The target was an EboA domain-containing protein from Algoriphagus, and the sequence used may represent a single domain of it.

Target sequence: MYELEALYAALPVMPFSKEMVGRAREGLRTNITSVFDAVALNNPYPSTYFDEDAWNQMVVKAIFMQRPLYKIQNSDQRANLALAGIIIDFAHERWAAGRDVMPELWRFVGPFISEENIQDIRKVVEGGDELEQKAALLACNMSDYPEAKALLKQYPKIEEKIKSGFITWEAIGQEAFERN

The binder was a nanobody of 126 residues, numbered here sequentially along the chain and not by an antibody scheme.

Starting sequence: QVQLVESGGGLVQAGGSLRLSCAASGRDSILFAMGWFRQAQGKEREFVATIRFFSDGTYYTNSVKGRFTISRDDATNTVYLQMNSLKPEDTAIYYCAAPEIYVRGGVLKPSQVSYWGQGTQVTVSS

Structure prediction before any mutation:
């Protein structure tokens, strides 16, 4: 399987890149972290060539495998409503089981915060630990929804750190790794 | 490809218990969920239970709630269905099932299943 890591990392520079989508998706079916990462992380191939379904399934698998989501290239460019809905359902499922969710997953919800999901965001902001709170508020900063903007303004110290670039998805992801 | 192998079926008297096992084999044998369907003679396959790997959340069809328990062993990629207080109407071929991709919701539909086991017979005598 170690040959497969090299193959998948080379996808962006191989000839016939468009024709390799099926091979890339096959690499994502693995539970072997290093093979999965070679396709999903620090690799422009998925954001360039995957359709929306393939993209969304990759992100969900990365969440399942607890991979550093900030290393998924061009994820904000590929943000979509279907993925945000999947992420909200996943969060509800985890919470019903008495479990938390990884803070970085809110990156995929931020642009789609709405009347239907703002209370989920508020729950995390008001009831989560400091890292979860930062992530939920960073997601609010990505939003055009007025209530999300109002929620962020209730935390001016955090808002200032977000706007100055001190709080970023990379910083949140790195801090989450250090806690674990 | 993932292969699902059931075991543990058999003949049991009403009120008895059986434990079914489903072992997933293959390099990517842990998926997002695994579950059980059953098919009685002359009927369509019906959903019985699922366990979701993100949460270990469990979901059951109404007729088996309180009597059946689905669980898993992460170390062996094995899912179990503990069936207690069995009734003659539980008589069926029981199939292990798994989707290949993430599926929203707890209840699986047959159309969402990518991998089926070959089935194991459960017969409950009155």
């Amino acid at each position: 399987m170690y040959e497969l890591e090299a193959l998948y990392a080379a996808l962006p520079v191989m000839p016939f890149s468009k024709e390799m989508v099926g091979r890339a998706r096959e690499g994502l079916r693995t539970n072997i972290t290093s093979v999965f990462d070679a396709v999903a992380l620090n690799n422009p191939y998925p954001s360039t060539y995957f359709d929306e379904d393939a993209w969304n399934q990759m992100v969900v698998k990365a969440i399942f495998m607890q991979r550093p989501l900030y290393k998924i290239q061009n994820s904000d460019q590929r943000a979509n409503l279907a993925l945000a809905g999947i992420i909200i359902d996943f969060a509800h499922e985890r919470w019903a089981a008495g479990r938390d969710v990884m803070p970085e997953l809110w990156r995929f919800v931020g642009p789609f915060i709405s009347e239907e999901n703002i209370q989920d965001i508020r729950k995390v902001v008001e009831g989560g630990d400091e890292l979860e709170q930062k992530a939920a508020l960073l997601a609010c900063n990505m939003s055009d929804y007025p209530e999300a903007k109002a929620l962020l303004k209730q935390y001016p110290k955090i808002e200032e750190k977000i706007k100055s670039g001190f709080i970023t998805w990379e910083a949140i992801g790195q801090e989450a790794f250090e806690r674990n | 490809q993932v292969q699902l192998v059931e075991s543990g079926g058999g003949l049991v008297q009403a009120g008895g218990s059986l434990r079914l096992s489903c072992a997933a084999s293959g390099r990517d044998s842990i998926l997002f969920a695994m579950g059980w369907f059953r098919q009685a003679q002359g009927k369509e396959r019906e959903f019985v239970a699922t366990i979701r790997f993100f949460s270990d959340g469990t979901y059951y069809t109404n007729s088996v709630k309180g009597r059946f328990t689905i669980s898993r062993d992460d170390a062996t990629n094995t899912v179990y269905l503990q069936m207690n207080s069995l009734k003659p109407e539980d008589t069926a071929i029981y199939y292990c099932a798994a989707p290949e991709i993430y599926v929203r919701g707890g209840v699986l539909k047959p159309s969402q299943v990518s991998y089926w086991g070959q089935g194991t017979q459960v017969t409950v005598s009155s």

The site on the target was largely helical. It combined nonpolar side chains (Val60, Phe64, Met65, Ile86 and Phe90) with polar and charged ones (Arg29, Gln57, Lys61, Asp89, Glu93 and Arg94), while loops contributed Thr30, Asn31, Ile32 and Arg99. The starting nanobody engaged this surface through all three of its binding loops, CDR1, CDR2 and CDR3.

All structures and binding outcomes described here were predicted computationally, and none was measured. Each variant was made by changing the current lead, initially the starting design, and was then compared with it.

## Variant 1: Ser55Asn

Ser55Asn was predicted to weaken binding greatly. In the starting design, this CDR2 serine lay against the target's Glu93 and formed a hydrogen bond with it, whereas the variant could not be placed reliably on the target. Asparagine can also donate hydrogen bonds, so the position probably depended on the small size and particular reach of serine. The change was discarded.

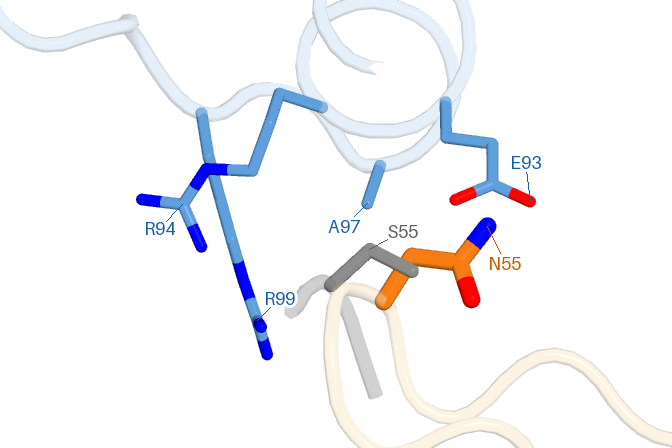
Ser55Asn near target Glu93, Arg94, Ala97 and Arg99, with the old side chain in gray, the new one in orange and target residues in blue. Dashes in these pictures mark polar contacts in a single prediction; the description keeps to bonds found in a majority of the models.

## Variant 2: Tyr59Trp/Glu100Asp

Tyr59Trp/Glu100Asp made the binder more potent in the prediction. In CDR2, Tyr59 had only grazed the target's Glu93, and the larger tryptophan ring rested against it. In CDR3, the shorter Asp100 preserved the salt bridge that glutamate had made with target Arg29. The binder's Phe54 also gained contact with target Arg94, although its Arg72 came near the like-charged target Arg99. The added packing may explain the gain, but neither change was tested alone. Both were carried forward in the new lead.

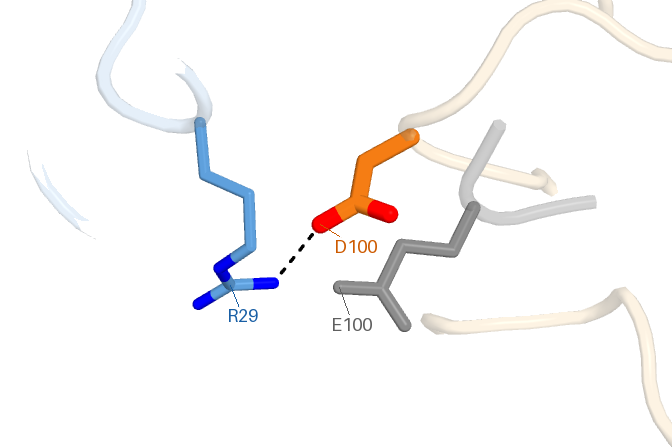
Glu100Asp beside target Arg29.

## Variant 3: Asp28Gly/Ser29Phe

When Asp28Gly/Ser29Phe was set against the current lead, its predicted binding was essentially indistinguishable. Both original CDR1 residues had made only glancing contact around the target's Asn31. Gly28 formed a main-chain hydrogen bond with that residue, while Phe29 merely brushed target Arg29 and Asn31. These peripheral adjustments brought no net benefit, and neither was kept.

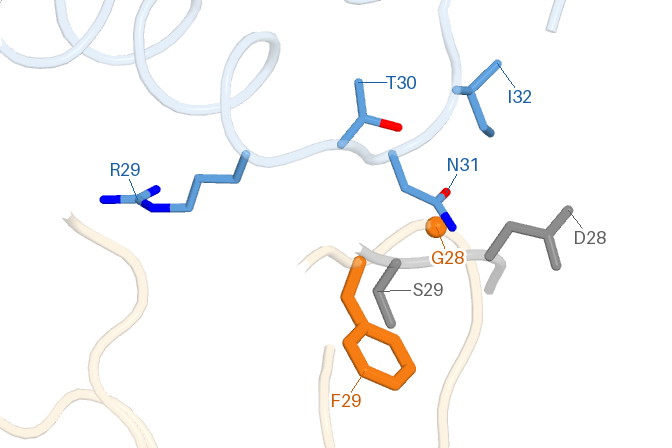
Asp28Gly/Ser29Phe alongside target Arg29, Thr30, Asn31 and Ile32.

## Variant 4: Ile101Thr

Ile101Thr left the current lead as the better predicted binder. Both isoleucine and threonine at this CDR3 position contacted the target's Gln57. Elsewhere, the binder's Ile30 gained contacts with target Arg29 and Lys61, while Trp59 lost its contact with target Glu93. The smaller, more polar threonine may have covered Gln57 less effectively, although the contacts alone did not settle the cause. Ile101 was retained.

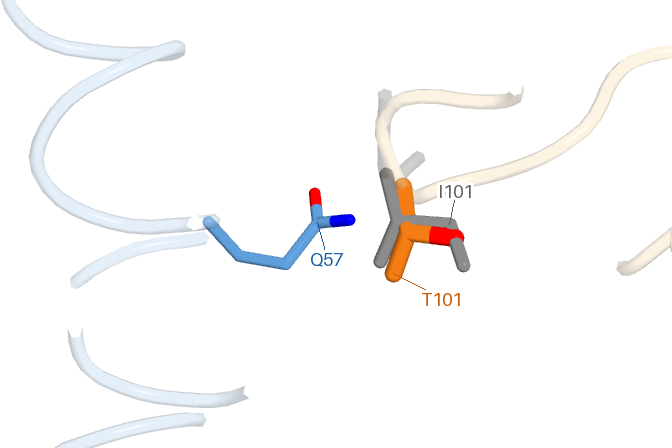
Ile101Thr next to target Gln57.

## Variant 5: Phe32Ala/Arg104Lys

With Phe32Ala/Arg104Lys, predicted binding weakened sharply, and no dependable arrangement of the complex emerged. In the lead, Phe32 of CDR1 covered target Val60, Lys61 and Phe64. Arg104 of CDR3 lay over target Gly85 and Ile86, hydrogen-bonding to the Gly85 backbone and forming a salt bridge with Asp89. Alanine removed most of a hydrophobic side chain, and lysine kept the charge but lacked the flat guanidinium group that lets arginine engage several partners. Either loss could have been responsible, and both changes were dropped.

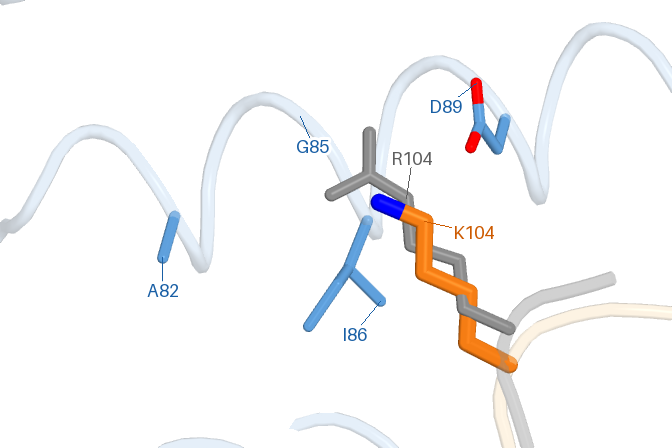
Arg104Lys, overlaid on the earlier design's pose, with target Ala82, Gly85, Ile86 and Asp89.

## Variant 6: Ile30Leu/Phe32Tyr

Ile30Leu/Phe32Tyr had little effect on predicted binding. In CDR1, Leu30 kept the contacts of isoleucine with target Asn31, Phe64 and Met65, and added contact with Lys61 and a main-chain hydrogen bond to Arg29. Tyr32 still met target Lys61 and Phe64 but no longer reached Val60. This patch appeared to tolerate side chains of similar size and character, and the lead was unchanged.

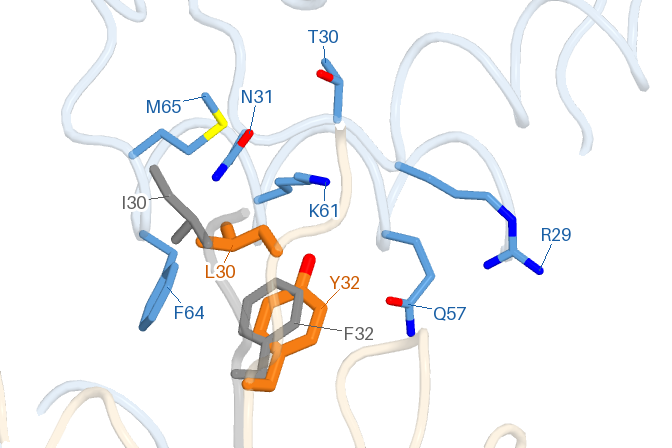
Ile30Leu/Phe32Tyr among target Arg29, Asn31, Lys61, Phe64 and Met65.

## Variant 7: Ser55Arg

Ser55Arg rendered the binder far less potent in the prediction, leaving its position on the target uncertain. Arginine might in principle have replaced the serine's hydrogen bond to target Glu93 with a salt bridge. However, it is much longer and brought positive charge near target Arg99. As with asparagine, a poor fit in the space occupied by serine was a plausible cause, and the change was rejected.

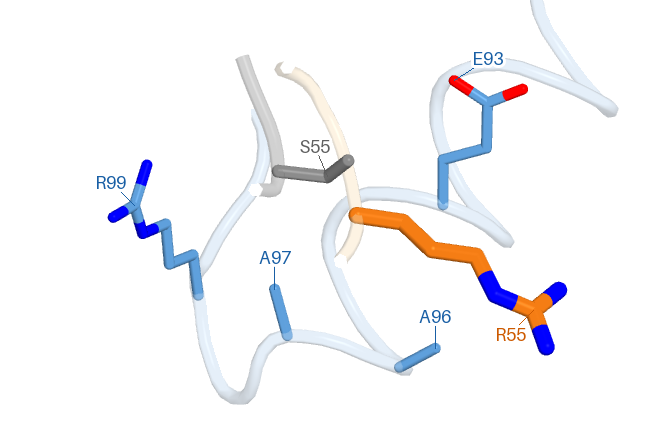
Ser55Arg with target Glu93, Ala96, Ala97 and Arg99.

## Variant 8: Arg27Gly/Ser55Phe

Compared with the current lead, Arg27Gly/Ser55Phe showed markedly inferior predicted binding, and the nanobody shifted on the target. Arg27 in CDR1 had made no stable contact, whereas Gly27 formed a backbone hydrogen bond to target Arg29. Phe55 lay against target Glu93 and Arg94 but could not supply the serine's hydrogen bond. Its neighbour Phe54 lost contact with target Phe90 and Glu93, along with its backbone hydrogen bond to Arg94. Given the earlier results at position 55, the bulky ring was the likelier cause. Neither change was kept.

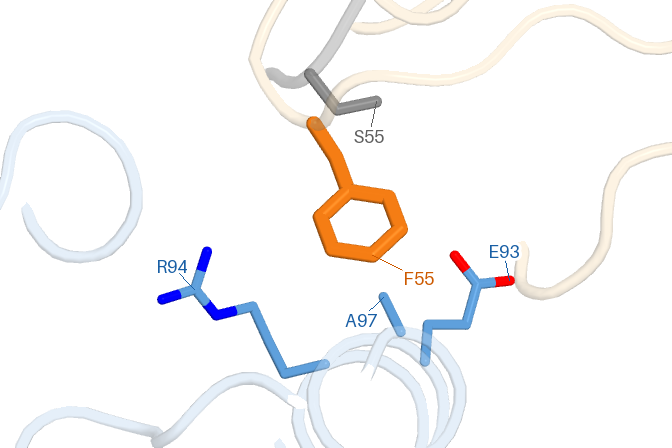
Ser55Phe near target Glu93, Arg94 and Ala97, with the earlier binder overlaid on the new pose.

## Variant 9: Tyr115Val

Tyr115Val produced a binder that roughly matched the current lead in predicted strength. Neither tyrosine nor valine at this CDR3 position contacted the target consistently, which probably explains why the ring was dispensable here. The lead kept Tyr115.

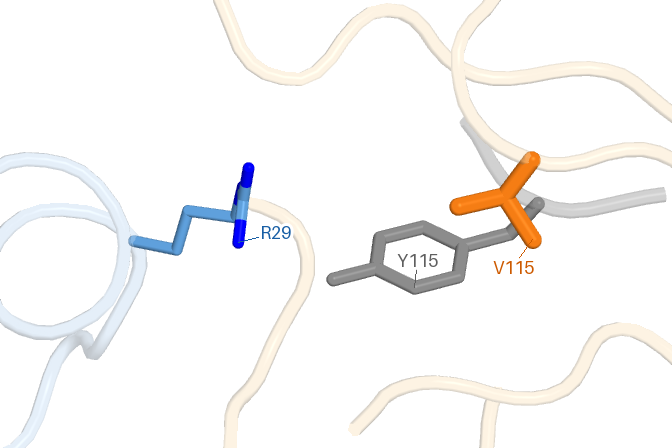
Tyr115Val shown with target Arg29.

## Variant 10: Arg27Lys/Tyr115Asp

With Arg27Lys/Tyr115Asp, predicted binding held steady. Neither original residue had a persistent partner on the target. Lys27 gained a backbone hydrogen bond to target Asn31, while Asp115 came only into marginal contact with target Arg29 and formed no salt bridge despite its complementary charge. Both positions seemed to lie at a permissive edge of the interface, and the changes were not adopted.

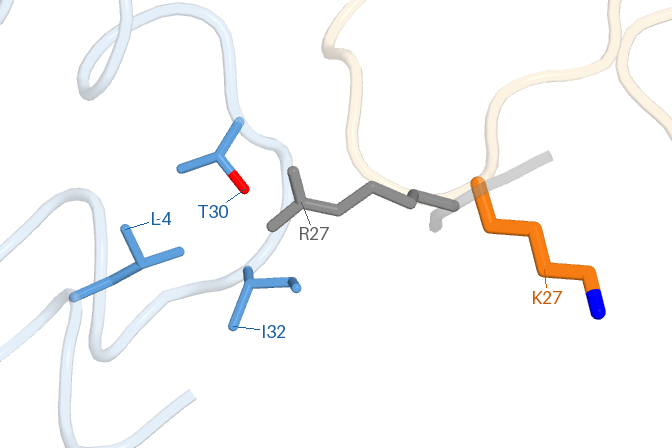
Arg27Lys with target Leu4, Thr30 and Ile32.

## Variant 11: Ser29Phe/Phe32Met

Ser29Phe/Phe32Met improved predicted binding. Where Ser29 had only skimmed target Asn31, Phe29 made a backbone hydrogen bond to it, and the binder's adjacent Asp28 settled against target Ile32. Met32 retained contact with target Phe64 but gave up those that phenylalanine had made with Val60 and Lys61. A flexible, unbranched methionine may have let CDR1 seat more comfortably. Ser29Phe had brought no gain when paired with Asp28Gly, but that did not establish which change mattered here. Both entered the new lead.

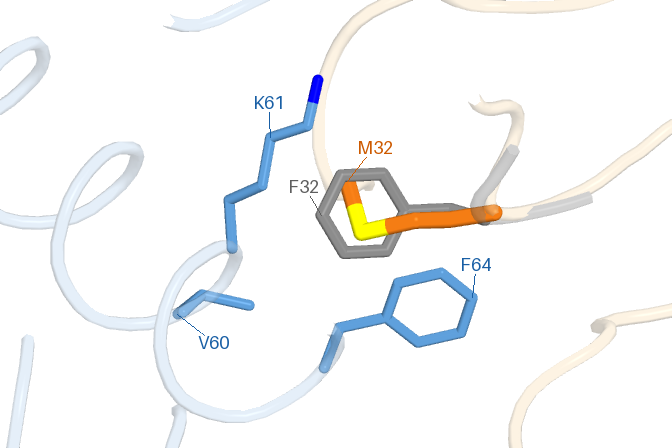
Phe32Met beside target Val60, Lys61 and Phe64.

## Variant 12: Asp28Glu/Ser55Gly

Asp28Glu/Ser55Gly made for a much less potent binder in the prediction, with no well-defined complex. Glutamate lengthened a CDR1 side chain that had rested on target Ile32, and glycine removed the hydroxyl that had bonded to target Glu93. If position 55 was again responsible, small size alone was insufficient and the hydroxyl or the backbone restraint of serine also mattered. A contribution from Glu28 could not be excluded, and both changes were set aside.

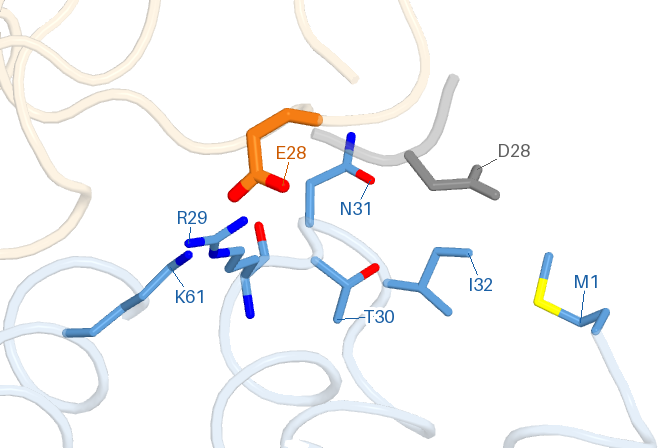
Asp28Glu, overlaid on the earlier design's pose, near target Arg29, Thr30, Asn31 and Ile32.

## Variant 13: Arg52Asp/Tyr102Arg

Set against the current lead, Arg52Asp/Tyr102Arg was far inferior in predicted binding and gave no trustworthy binding mode. Arg52 in CDR2 had formed a salt bridge with target Glu93, so aspartate would be expected to turn attraction into repulsion. Tyr102 in CDR3 had covered target Val60 and Ile86, a nonpolar surface ill suited to a charged arginine, while its backbone bonded to Gln57. Either change could account for the result, and neither was retained.

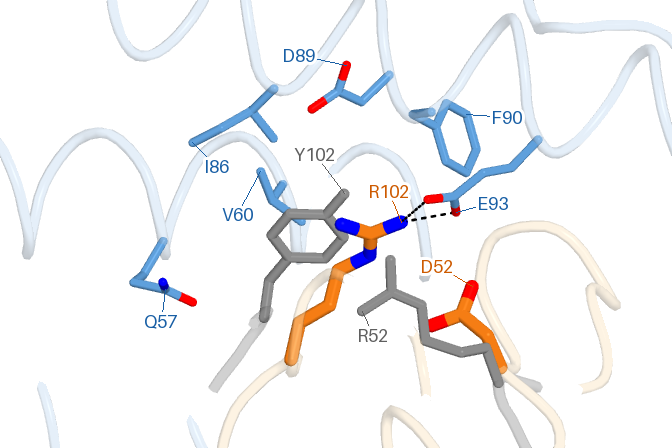
Arg52Asp/Tyr102Arg with target Gln57, Val60, Ile86, Asp89, Phe90 and Glu93.

## Variant 14: Phe54Val

Phe54Val yielded a binder predicted to outperform the current lead. Although smaller, valine at this CDR2 position preserved the contacts with target Phe64, Phe90, Glu93 and Arg94, as well as the backbone hydrogen bonds to Arg94 and Arg99.

The surrounding interface adjusted. The binder's Arg52 gained packing against target Glu93, and the backbones of Ile30 and Asp100 bonded to target Arg29 and Lys61, respectively. In exchange, Phe29 lost its bond to target Asn31, Trp59 its contact with Glu93, and Arg104 its packing against Gly85. A compact hydrophobic side chain may have filled this space with less crowding than the ring. The variant became the lead.

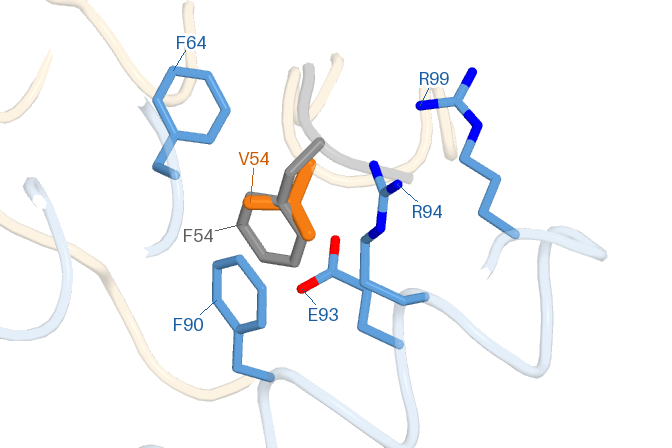
Phe54Val among target Phe64, Phe90, Glu93, Arg94 and Arg99.

## Variant 15: Phe29Gly/Tyr102Phe

With Phe29Gly/Tyr102Phe, predicted binding weakened. The binder's Phe29 now lay against target Arg29 in the lead, and glycine left only faint contacts there. Phe102 kept the backbone bond to target Gln57 and the contacts with Val60, Ile86 and Phe90, but lacked the hydroxyl through which tyrosine had come to bond with Glu93. Each change thus removed an interaction, and their effects could not be separated. Both were discarded.

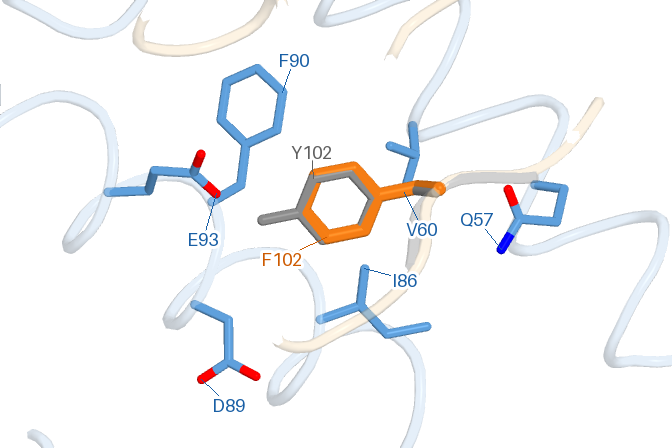
Tyr102Phe with target Gln57, Val60, Ile86, Phe90 and Glu93.

## Variant 16: Tyr102His

Tyr102His severely weakened predicted binding, and the variant could not be positioned with any certainty. Histidine is smaller and more polar than tyrosine, so it was probably unable to cover target Val60, Ile86 and Phe90 or to reach Glu93. The milder loss in the variant containing Phe102 was consistent with a need for a large, mostly nonpolar ring. Tyr102 was retained.

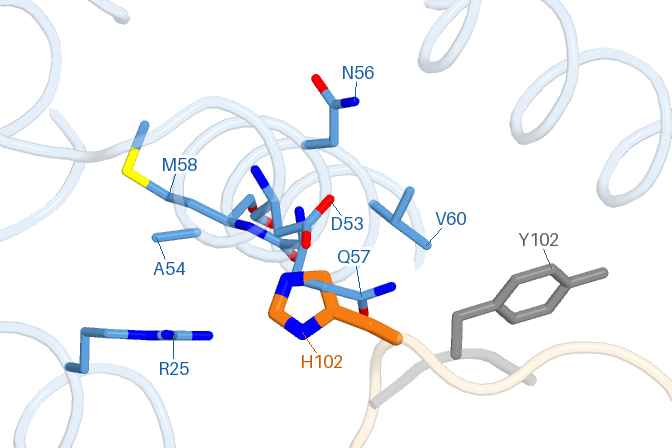
Tyr102His, overlaid on the earlier design's pose, near target Asn56, Gln57, Met58 and Val60.

## Variant 17: Phe29Gln/Met32Phe

Phe29Gln/Met32Phe lowered the binder's predicted potency. Gln29 still lay against target Arg29, though without an aromatic face to offer it. Phe32 added target Val60 to the Lys61 and Phe64 contacts that methionine made in the lead, but the binder's Phe53 lost contact with target Phe64. The restored ring may have competed with Phe53 for that surface, although the two changes were not tested separately. Neither was carried forward.

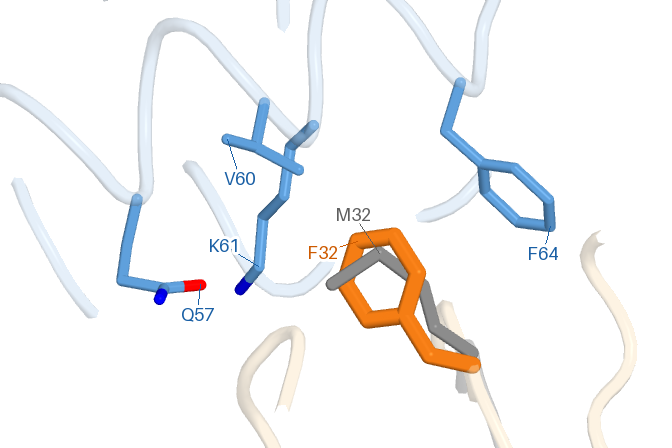
Met32Phe beside target Gln57, Val60, Lys61 and Phe64.

## The final design and the preferences of the site

The best design overall was variant 14, which carried Ser29Phe/Phe32Met/Phe54Val/Tyr59Trp/Glu100Asp. It was predicted to bind far better than the starting nanobody, and its interface was modelled with confidence.

Final sequence: QVQLVESGGGLVQAGGSLRLSCAASGRDFILMAMGWFRQAQGKEREFVATIRFVSDGTWYTNSVKGRFTISRDDATNTVYLQMNSLKPEDTAIYYCAAPDIYVRGGVLKPSQVSYWGQGTQVTVSS

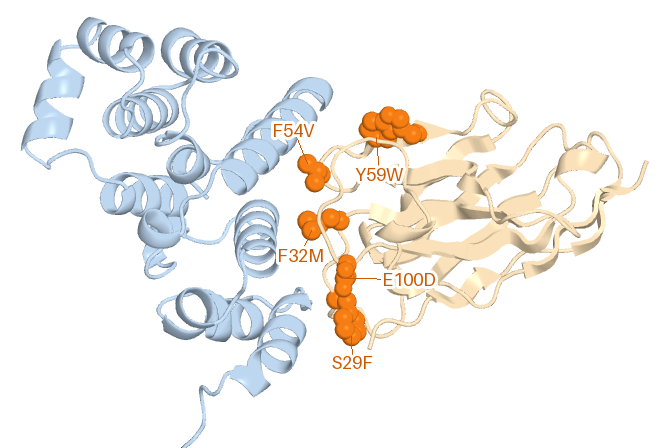
The whole final complex, with the target in pale blue, the binder in pale orange and side chains that differ from the start as orange spheres.

The predictions favored nonpolar side chains of well-matched size around the target's Phe64, supplied by the binder's Ile30, Met32, Phe53 and Val54. Larger was not always better, since valine surpassed phenylalanine at position 54. Methionine at 32 and phenylalanine at 29 were favored as a pair, as were Trp59 and Asp100. In CDR3, the predictions preferred isoleucine to threonine at 101, against target Gln57, and tyrosine at 102, where the ring covered target Val60, Ile86 and Phe90 and the hydroxyl reached Glu93.

Among the polar contacts, Ser55 was the clearest preference, as every variant that replaced it and its hydrogen bond to target Glu93 fared far worse. The favored designs also kept complementary charges, pairing the binder's Arg52, Asp56, Asp100 and Arg104 with target Glu93, Arg99, Arg29 and Asp89, respectively, although none of these salt bridges was tested in isolation. Binder positions 27 and 115 appeared tolerant. The predictions argued most strongly against replacing Ser55 or placing histidine at 102 and, on the evidence of paired changes, against arginine at 102, an acid at 52, alanine at 32 and lysine at 104.